Substitutions in a nanobody modelled against a Pseudomonas phosphopantetheine-binding protein

Target, a Pseudomonas phosphopantetheine-binding protein: MNTEITKRVFAIVRNHLPADSFATAFDSDTELQTLGLDSLAVAGVIVSLEETFGLRFPSQRITRQTFESVRTICAAIEDLVVAASAASQP

Starting nanobody, numbered sequentially along the chain: QVQLQESGGGLVQAGGSLRLSCAASGRTDRIKISGWFRQAPGKEREFVAAIVFVISRTYDADSVKGRFAISRDNAKNTVYLQMNSLKPEDTAVYYCAAVNRIVKVNIAEKYRYWGQGTQVTVSS

The predicted pose of the binder on its target:
Amino acid sequence: MNTEITKRVFAIVRNHLPADSFATAFDSDTELQTLGLDSLAVAGVIVSLEETFGLRFPSQRITRQTFESVRTICAAIEDLVVAASAASQP
Amino acid sequence: QVQLQESGGGLVQAGGSLRLSCAASGRTDRIKISGWFRQAPGKEREFVAAIVFVISRTYDADSVKGRFAISRDNAKNTVYLQMNSLKPEDTAVYYCAAVNRIVKVNIAEKYRYWGQGTQVTVSS
């Protein structure tokens, strides 16, 4: 698991949850809908992720499965970074 | 603004080693990828190696794989290219480059910031 990606995703997600609900308690597997992350908050998370990581989410990646948990968001970020930057993929 | 300065180039015998450094200054907190390119006289600029900062993943051109290694010192905003088992074919001007976006690492036109280059000459 990439520690730097994980730290940044936690911080971004925490900033879009209801105040004080789970700032320090939830883990990478916690379902974000149960923490109160609604569709408007997901849009804000996407913007923050794209700015923080310098990437764009393709529309096919903007799904409930992608934004289910911190773990699934991190996996998507890793996939996008690898696909965009791989020297073997011209 | 980001400024890049290479150092560590010079003359070395075949089979020898050199370590290039690329010191970054300015708004370095936004850099996502740093890389090395080289250009020999009469040839096109060629990808050598890159590091994607957020995943600490390195990429090497096939021509240098196993001989060159890129690394980063986060505390010093410095990226290194360790060059071992040098060959006369490695003779070139080596350029450090950086960009504040995730891009394909081997496409020179995607890099925004460039150093002035440092000469590496490998004699046989």

All structures and changes in binding were computed, and none was measured in the laboratory.

1. In the V54H variant, predicted recognition of the target was far poorer than in the starting design. Val54, in CDR2, had packed against target Ile5 and Phe53, with a backbone hydrogen bond to Asn2. The variant could not be placed reliably, but a polar ring probably suited this hydrophobic patch poorly.

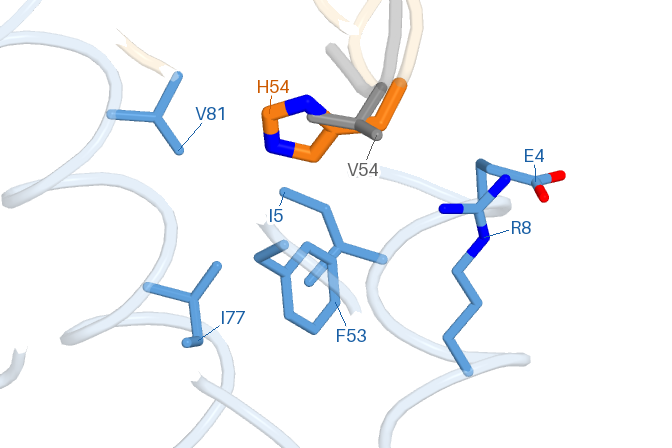
V54H overlaid on the earlier pose near target Ile5, Phe53 and Val81, with the old side chain gray, the new one orange and target residues blue. Only one of the repeated predictions is pictured each time, with dashes for its possible hydrogen bonds; some don't hold up in repeat predictions, and the text doesn't count them.

2. I102R seemed to diminish predicted affinity sharply. Ile102, in CDR3, had rested on target Val81 and formed a backbone-to-backbone hydrogen bond with Gly54. No dependable binding mode emerged with arginine, whose long, charged side chain was presumably hard to accommodate against a nonpolar surface.

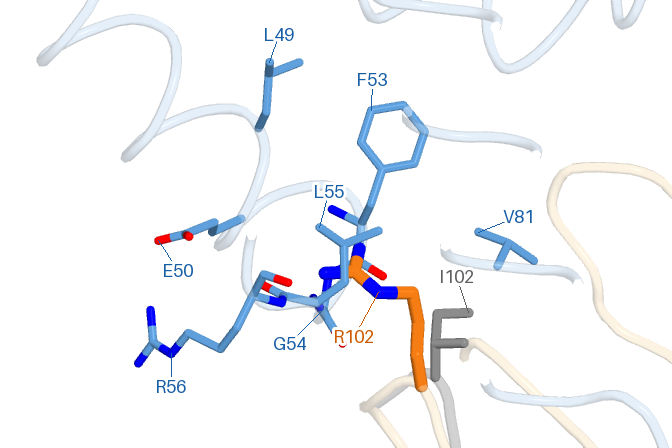
I102R overlaid on the earlier pose near target Phe53, Gly54, Leu55 and Val81.

3. In simulations, the R30M variant was predicted to bind more favorably than the starting design and became the best design so far. Neither residue at this CDR1 position made lasting contact with the target. Elsewhere, Ile102 gained packing on target Ala84 and Asn106 a hydrogen bond to the Ser88 backbone, suggesting an indirect effect.

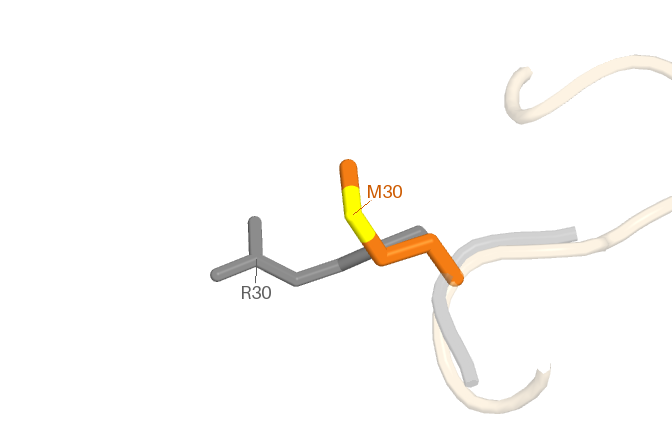
R30M, with no target residue close enough to be drawn.

4. With K32W and K104T together, predicted recognition was far poorer than in the best design so far. Lys32, in CDR1, had packed on target Phe53 and hydrogen-bonded to the Thr52 backbone, near the like-charged Arg8. Tryptophan lost that bond but lay against Thr52, Phe53 and Gly54. In CDR3, Thr104 kept the lysine's backbone bond with target Ala84 and added packing on Ala87 and Ser88. The extra packing brought no net benefit, and neither substitution could be blamed individually.

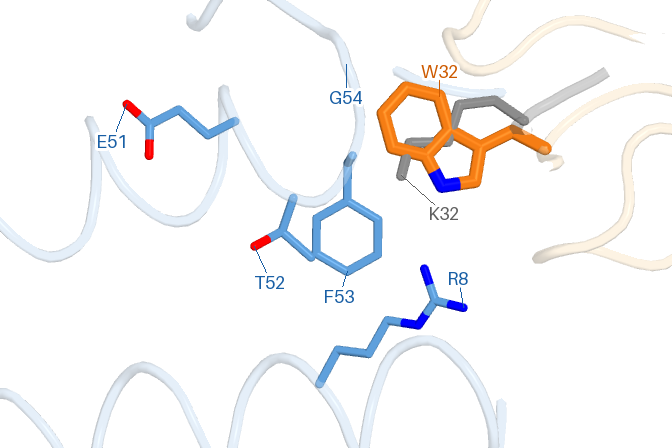
K32W beside target Arg8, Thr52, Phe53 and Gly54.

5. Y59G with I102W seemed to reduce predicted affinity greatly, and the complex was too uncertain to interpret. Glycine removed the CDR2 ring that had packed on target Ser85, while tryptophan put a much larger group where Ile102 had met Val81 and Ala84. Lost packing, crowding or both may have been responsible.

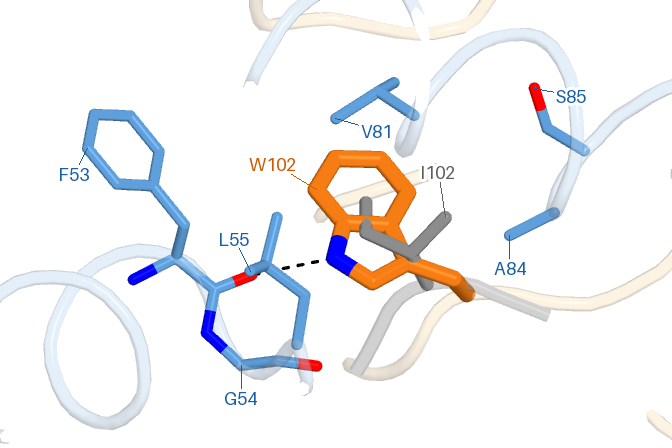
I102W among target Phe53, Gly54, Val81 and Ala84.

6. In the modelled complex, the D29E variant was predicted to bind less favorably than the best design so far. The substitution lengthened an acidic CDR1 side chain by one carbon. Neither form engaged the target consistently, so the contacts did not explain the decline.

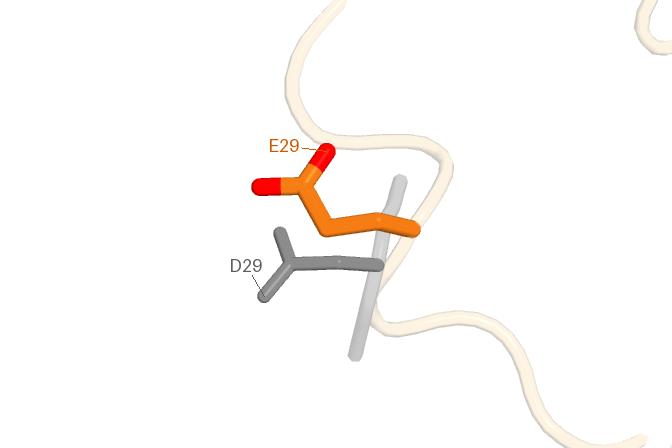
D29E, with no target residue within drawing range.

7. In the I102S variant, predicted recognition was much poorer than in the best design so far, and no trustworthy pose was obtained. Small, polar serine probably could not replace isoleucine's packing on target Val81 and Ala84. Together with I102R, this suggested a need for a nonpolar side chain of suitable size.

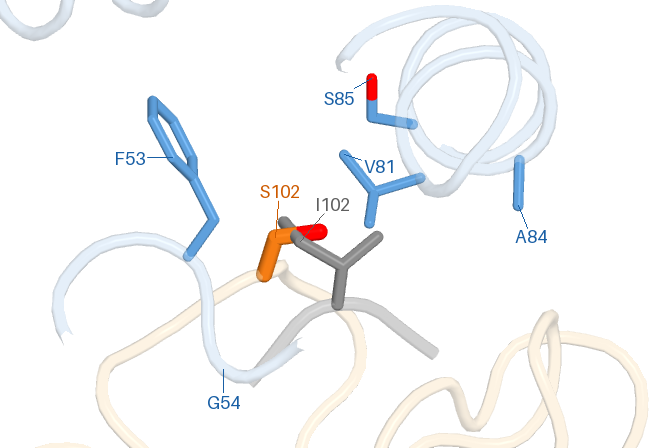
I102S near target Gly54, Val81, Ala84 and Ser85.

8. K104H seemed to weaken modelled affinity severely. In the best design so far, Lys104 held the target only through a backbone bond with Ala84, which histidine could in principle also form. The variant's placement was uncertain, and the cause of the loss remained unclear.

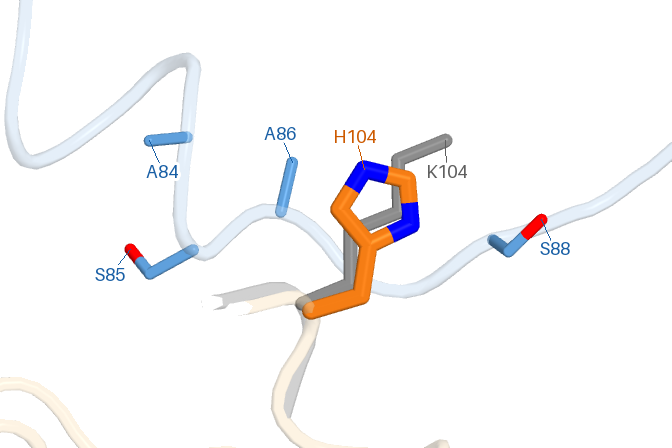
K104H overlaid on the earlier pose near target Ala84, Ser85 and Ser88.

9. From simulations, the V54I variant was expected to bind more favorably than the best design so far and replaced it. Like valine, isoleucine packed on target Glu4, Ile5, Phe53 and Val81, and it restored the backbone bond to Asn2 seen in the starting design. Binder Tyr59 also gained contact with Ala86. One extra carbon plausibly filled the patch better while preserving the branched, nonpolar character that histidine lacked.

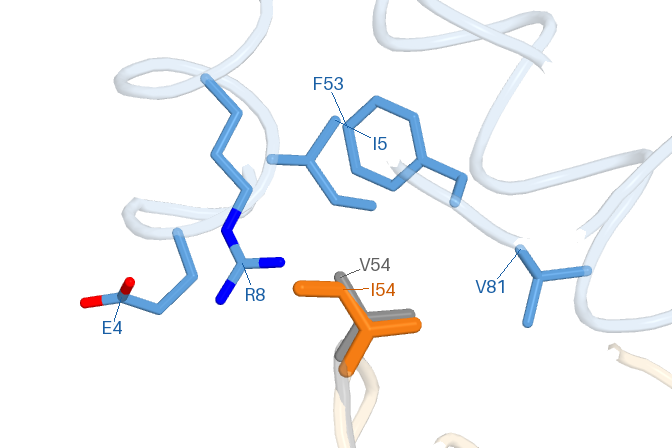
V54I among target Glu4, Ile5, Arg8, Phe53 and Val81.

10. With D29E, now combined with Ile54, predicted recognition was about equal to that of the best design so far, and the substitution was not kept. Again, neither side chain had a stable target contact. The earlier penalty may have depended on the surrounding sequence or reflected variation between predictions.

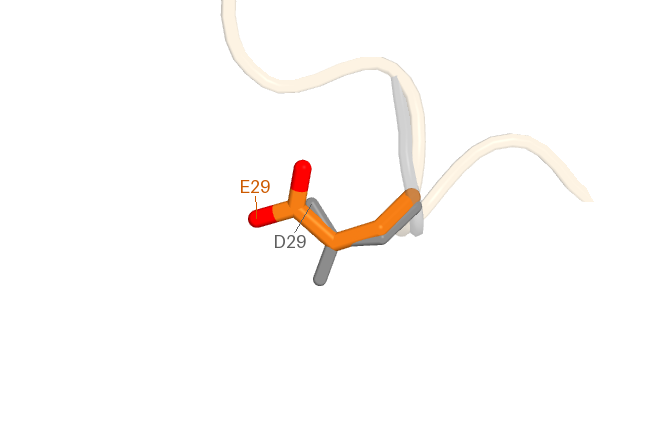
D29E, with no target residue near enough to appear.

11. I55V seemed to leave predicted affinity intact and was not carried forward. The shorter CDR2 side chain still packed on target Val81, and binder Arg57 gained contact with Val82. Either branched hydrophobic residue apparently sufficed here.

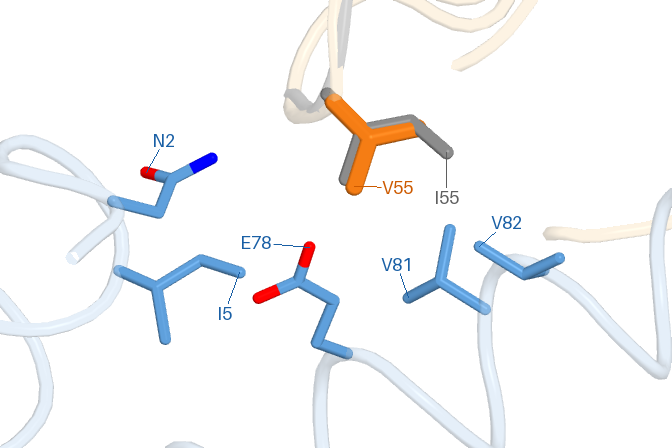
I55V near target Ile5, Glu78, Val81 and Val82.

12. In simulations, the variant carrying R101W and K104P was predicted to bind more favorably than the best design so far and took its place. Arg101, in CDR3, had only grazed target Gly54 and Arg56, whereas tryptophan packed on Gly54 and Leu55. Pro104 retained packing on Ser88 but, having no amide hydrogen, lost the backbone bond with Ala84. Binder Lys32 no longer lay close to Arg8, and Tyr59 lost contact with Ala86. Aromatic packing, less charge repulsion or a stiffer loop might have helped, but neither substitution was tested alone.

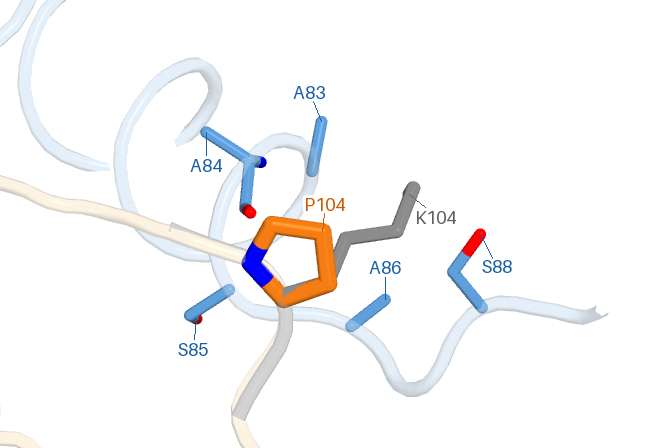
K104P beside target Ala84, Ser85 and Ser88.

13. With I33H and N106D, predicted recognition was poorer than in the best design so far. Ile33, in CDR1, had brushed target Ser85, and histidine made no persistent contact. In CDR3, Asp106 kept the asparagine's packing on Ala87 and bond to the Ser88 backbone, adding packing on Ser88 and bonds to its side chain and the Gln89 backbone. Bonds to the probably flexible chain end may have been worth little, or His33 may have disturbed the binder.

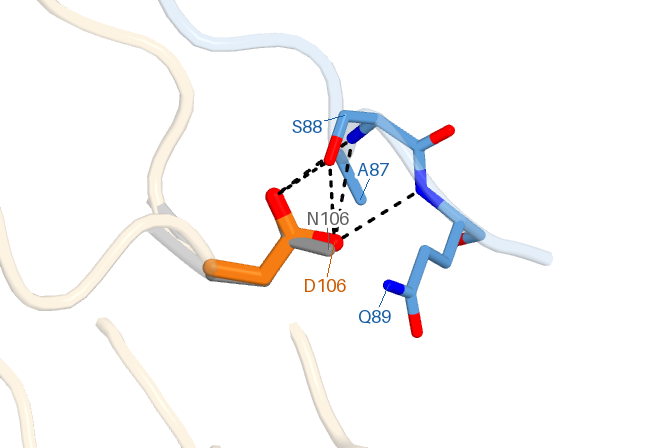
N106D beside target Ala87, Ser88 and Gln89.

14. I102F seemed to diminish predicted affinity markedly. Ile102 by then packed on target Gly54, Val81, Ala84 and Ser85. Phenylalanine kept only Val81 and Ala84 and lost the backbone bond with Gly54. Also lost were the binder's Lys32 packing on Phe53, Trp101 packing on Gly54 and Tyr59 hydrogen bond to Ser85. Hydrophobicity alone was apparently insufficient, and the ring may have displaced the surrounding loops.

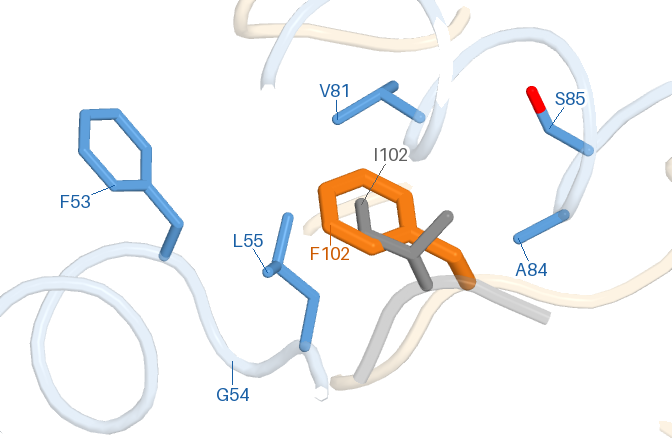
I102F among target Gly54, Val81, Ala84 and Ser85.

15. From simulations of the complex, the I54Y variant was expected to bind far less favorably than the best design so far. Tyrosine retained the backbone bond to target Asn2 and packing on Arg8 and Phe53, and added a bond to the Thr52 backbone. However, it lost isoleucine's contacts with Glu4, Ile5 and Val81. As with histidine, a flat ring appeared a poor substitute for a compact aliphatic group.

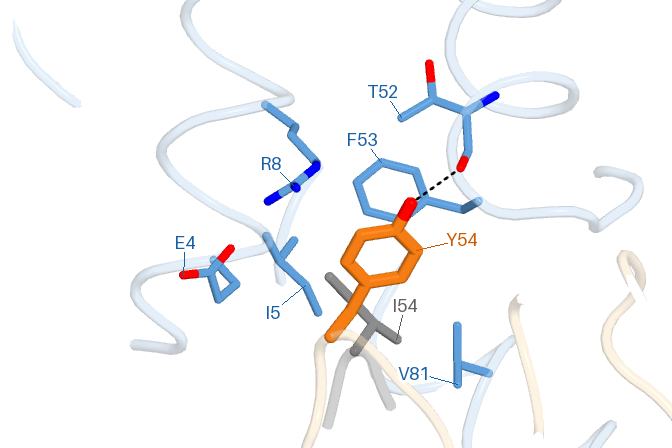
I54Y near target Ile5, Arg8, Thr52, Phe53 and Val81.

16. With K32R and V52L, predicted recognition was far poorer than in the best design so far. Arg32 exchanged the lysine's packing on target Phe53 for bonds to the Glu51 and Thr52 backbones. In CDR2, Leu52 packed on Val81, which valine had only skimmed, but binder Ile55 lost that contact and Ile54 lost its bond to Asn2. Either larger side chain could have shifted CDR2.

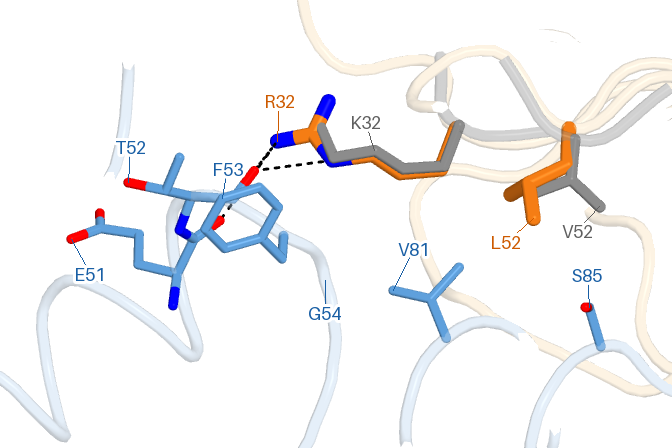
K32R and V52L near target Glu51, Thr52, Phe53 and Val81.

17. V103I seemed to leave modelled affinity essentially unchanged and was not retained. Both residues at this CDR3 position made only marginal contact with target Ala84 and Ser85, so the added carbon probably had little to pack against.

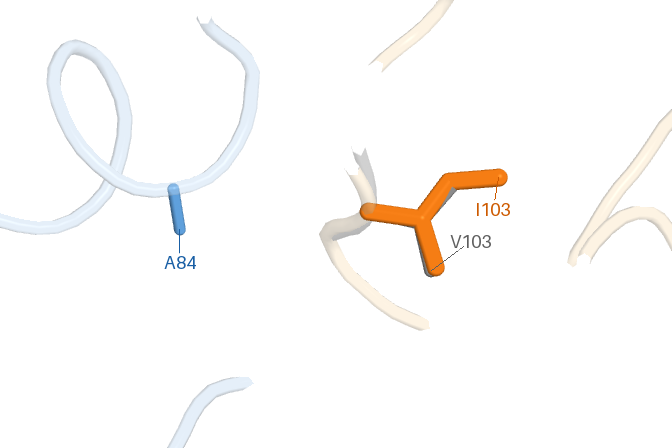
V103I near target Ala84.

The best design overall carried R30M, V54I, R101W and K104P. Its interface was modelled with confidence, and it was predicted to bind far more favorably than the starting design.

Final nanobody: QVQLQESGGGLVQAGGSLRLSCAASGRTDMIKISGWFRQAPGKEREFVAAIVFIISRTYDADSVKGRFAISRDNAKNTVYLQMNSLKPEDTAVYYCAAVNWIVPVNIAEKYRYWGQGTQVTVSS

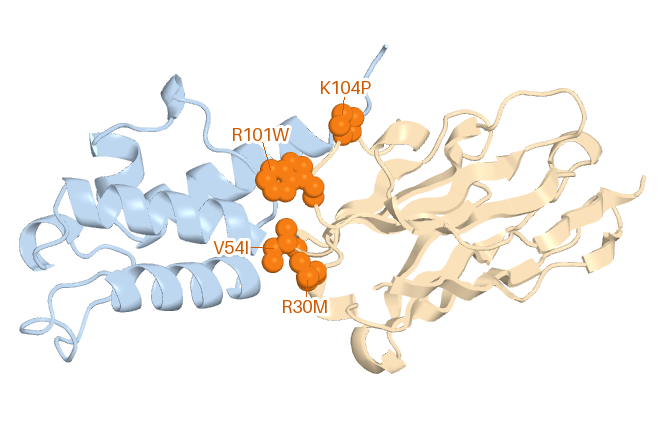
The final complex, with the target pale blue, the binder pale orange and the side chains that differ from the start as orange spheres.

The predictions favored branched aliphatic side chains on the target's helical surface around Ile5, Phe53, Val81 and Ala84. Isoleucine was preferred at binder positions 54 and 102, while isoleucine or valine served at 55. Around these, the favored design placed Lys32 on target Phe53, Trp101 on Gly54 and Leu55, and Pro104, Asn106 and Ile107 along Ala87 and Ser88. It also formed backbone bonds from Ile54 to Asn2, Ile102 to Gly54 and Val105 to Ser85, with Tyr59 hydrogen-bonding to Ser85 as well. Away from the interface, methionine was preferred to arginine at position 30.

The predictions disfavored rings at binder positions 54 and 102, charged or small polar residues at 102, and histidine at 104. Larger residues at 32 also fared poorly, though only in paired substitutions. Extra peripheral hydrogen bonds did not make up for lost packing at the hydrophobic center.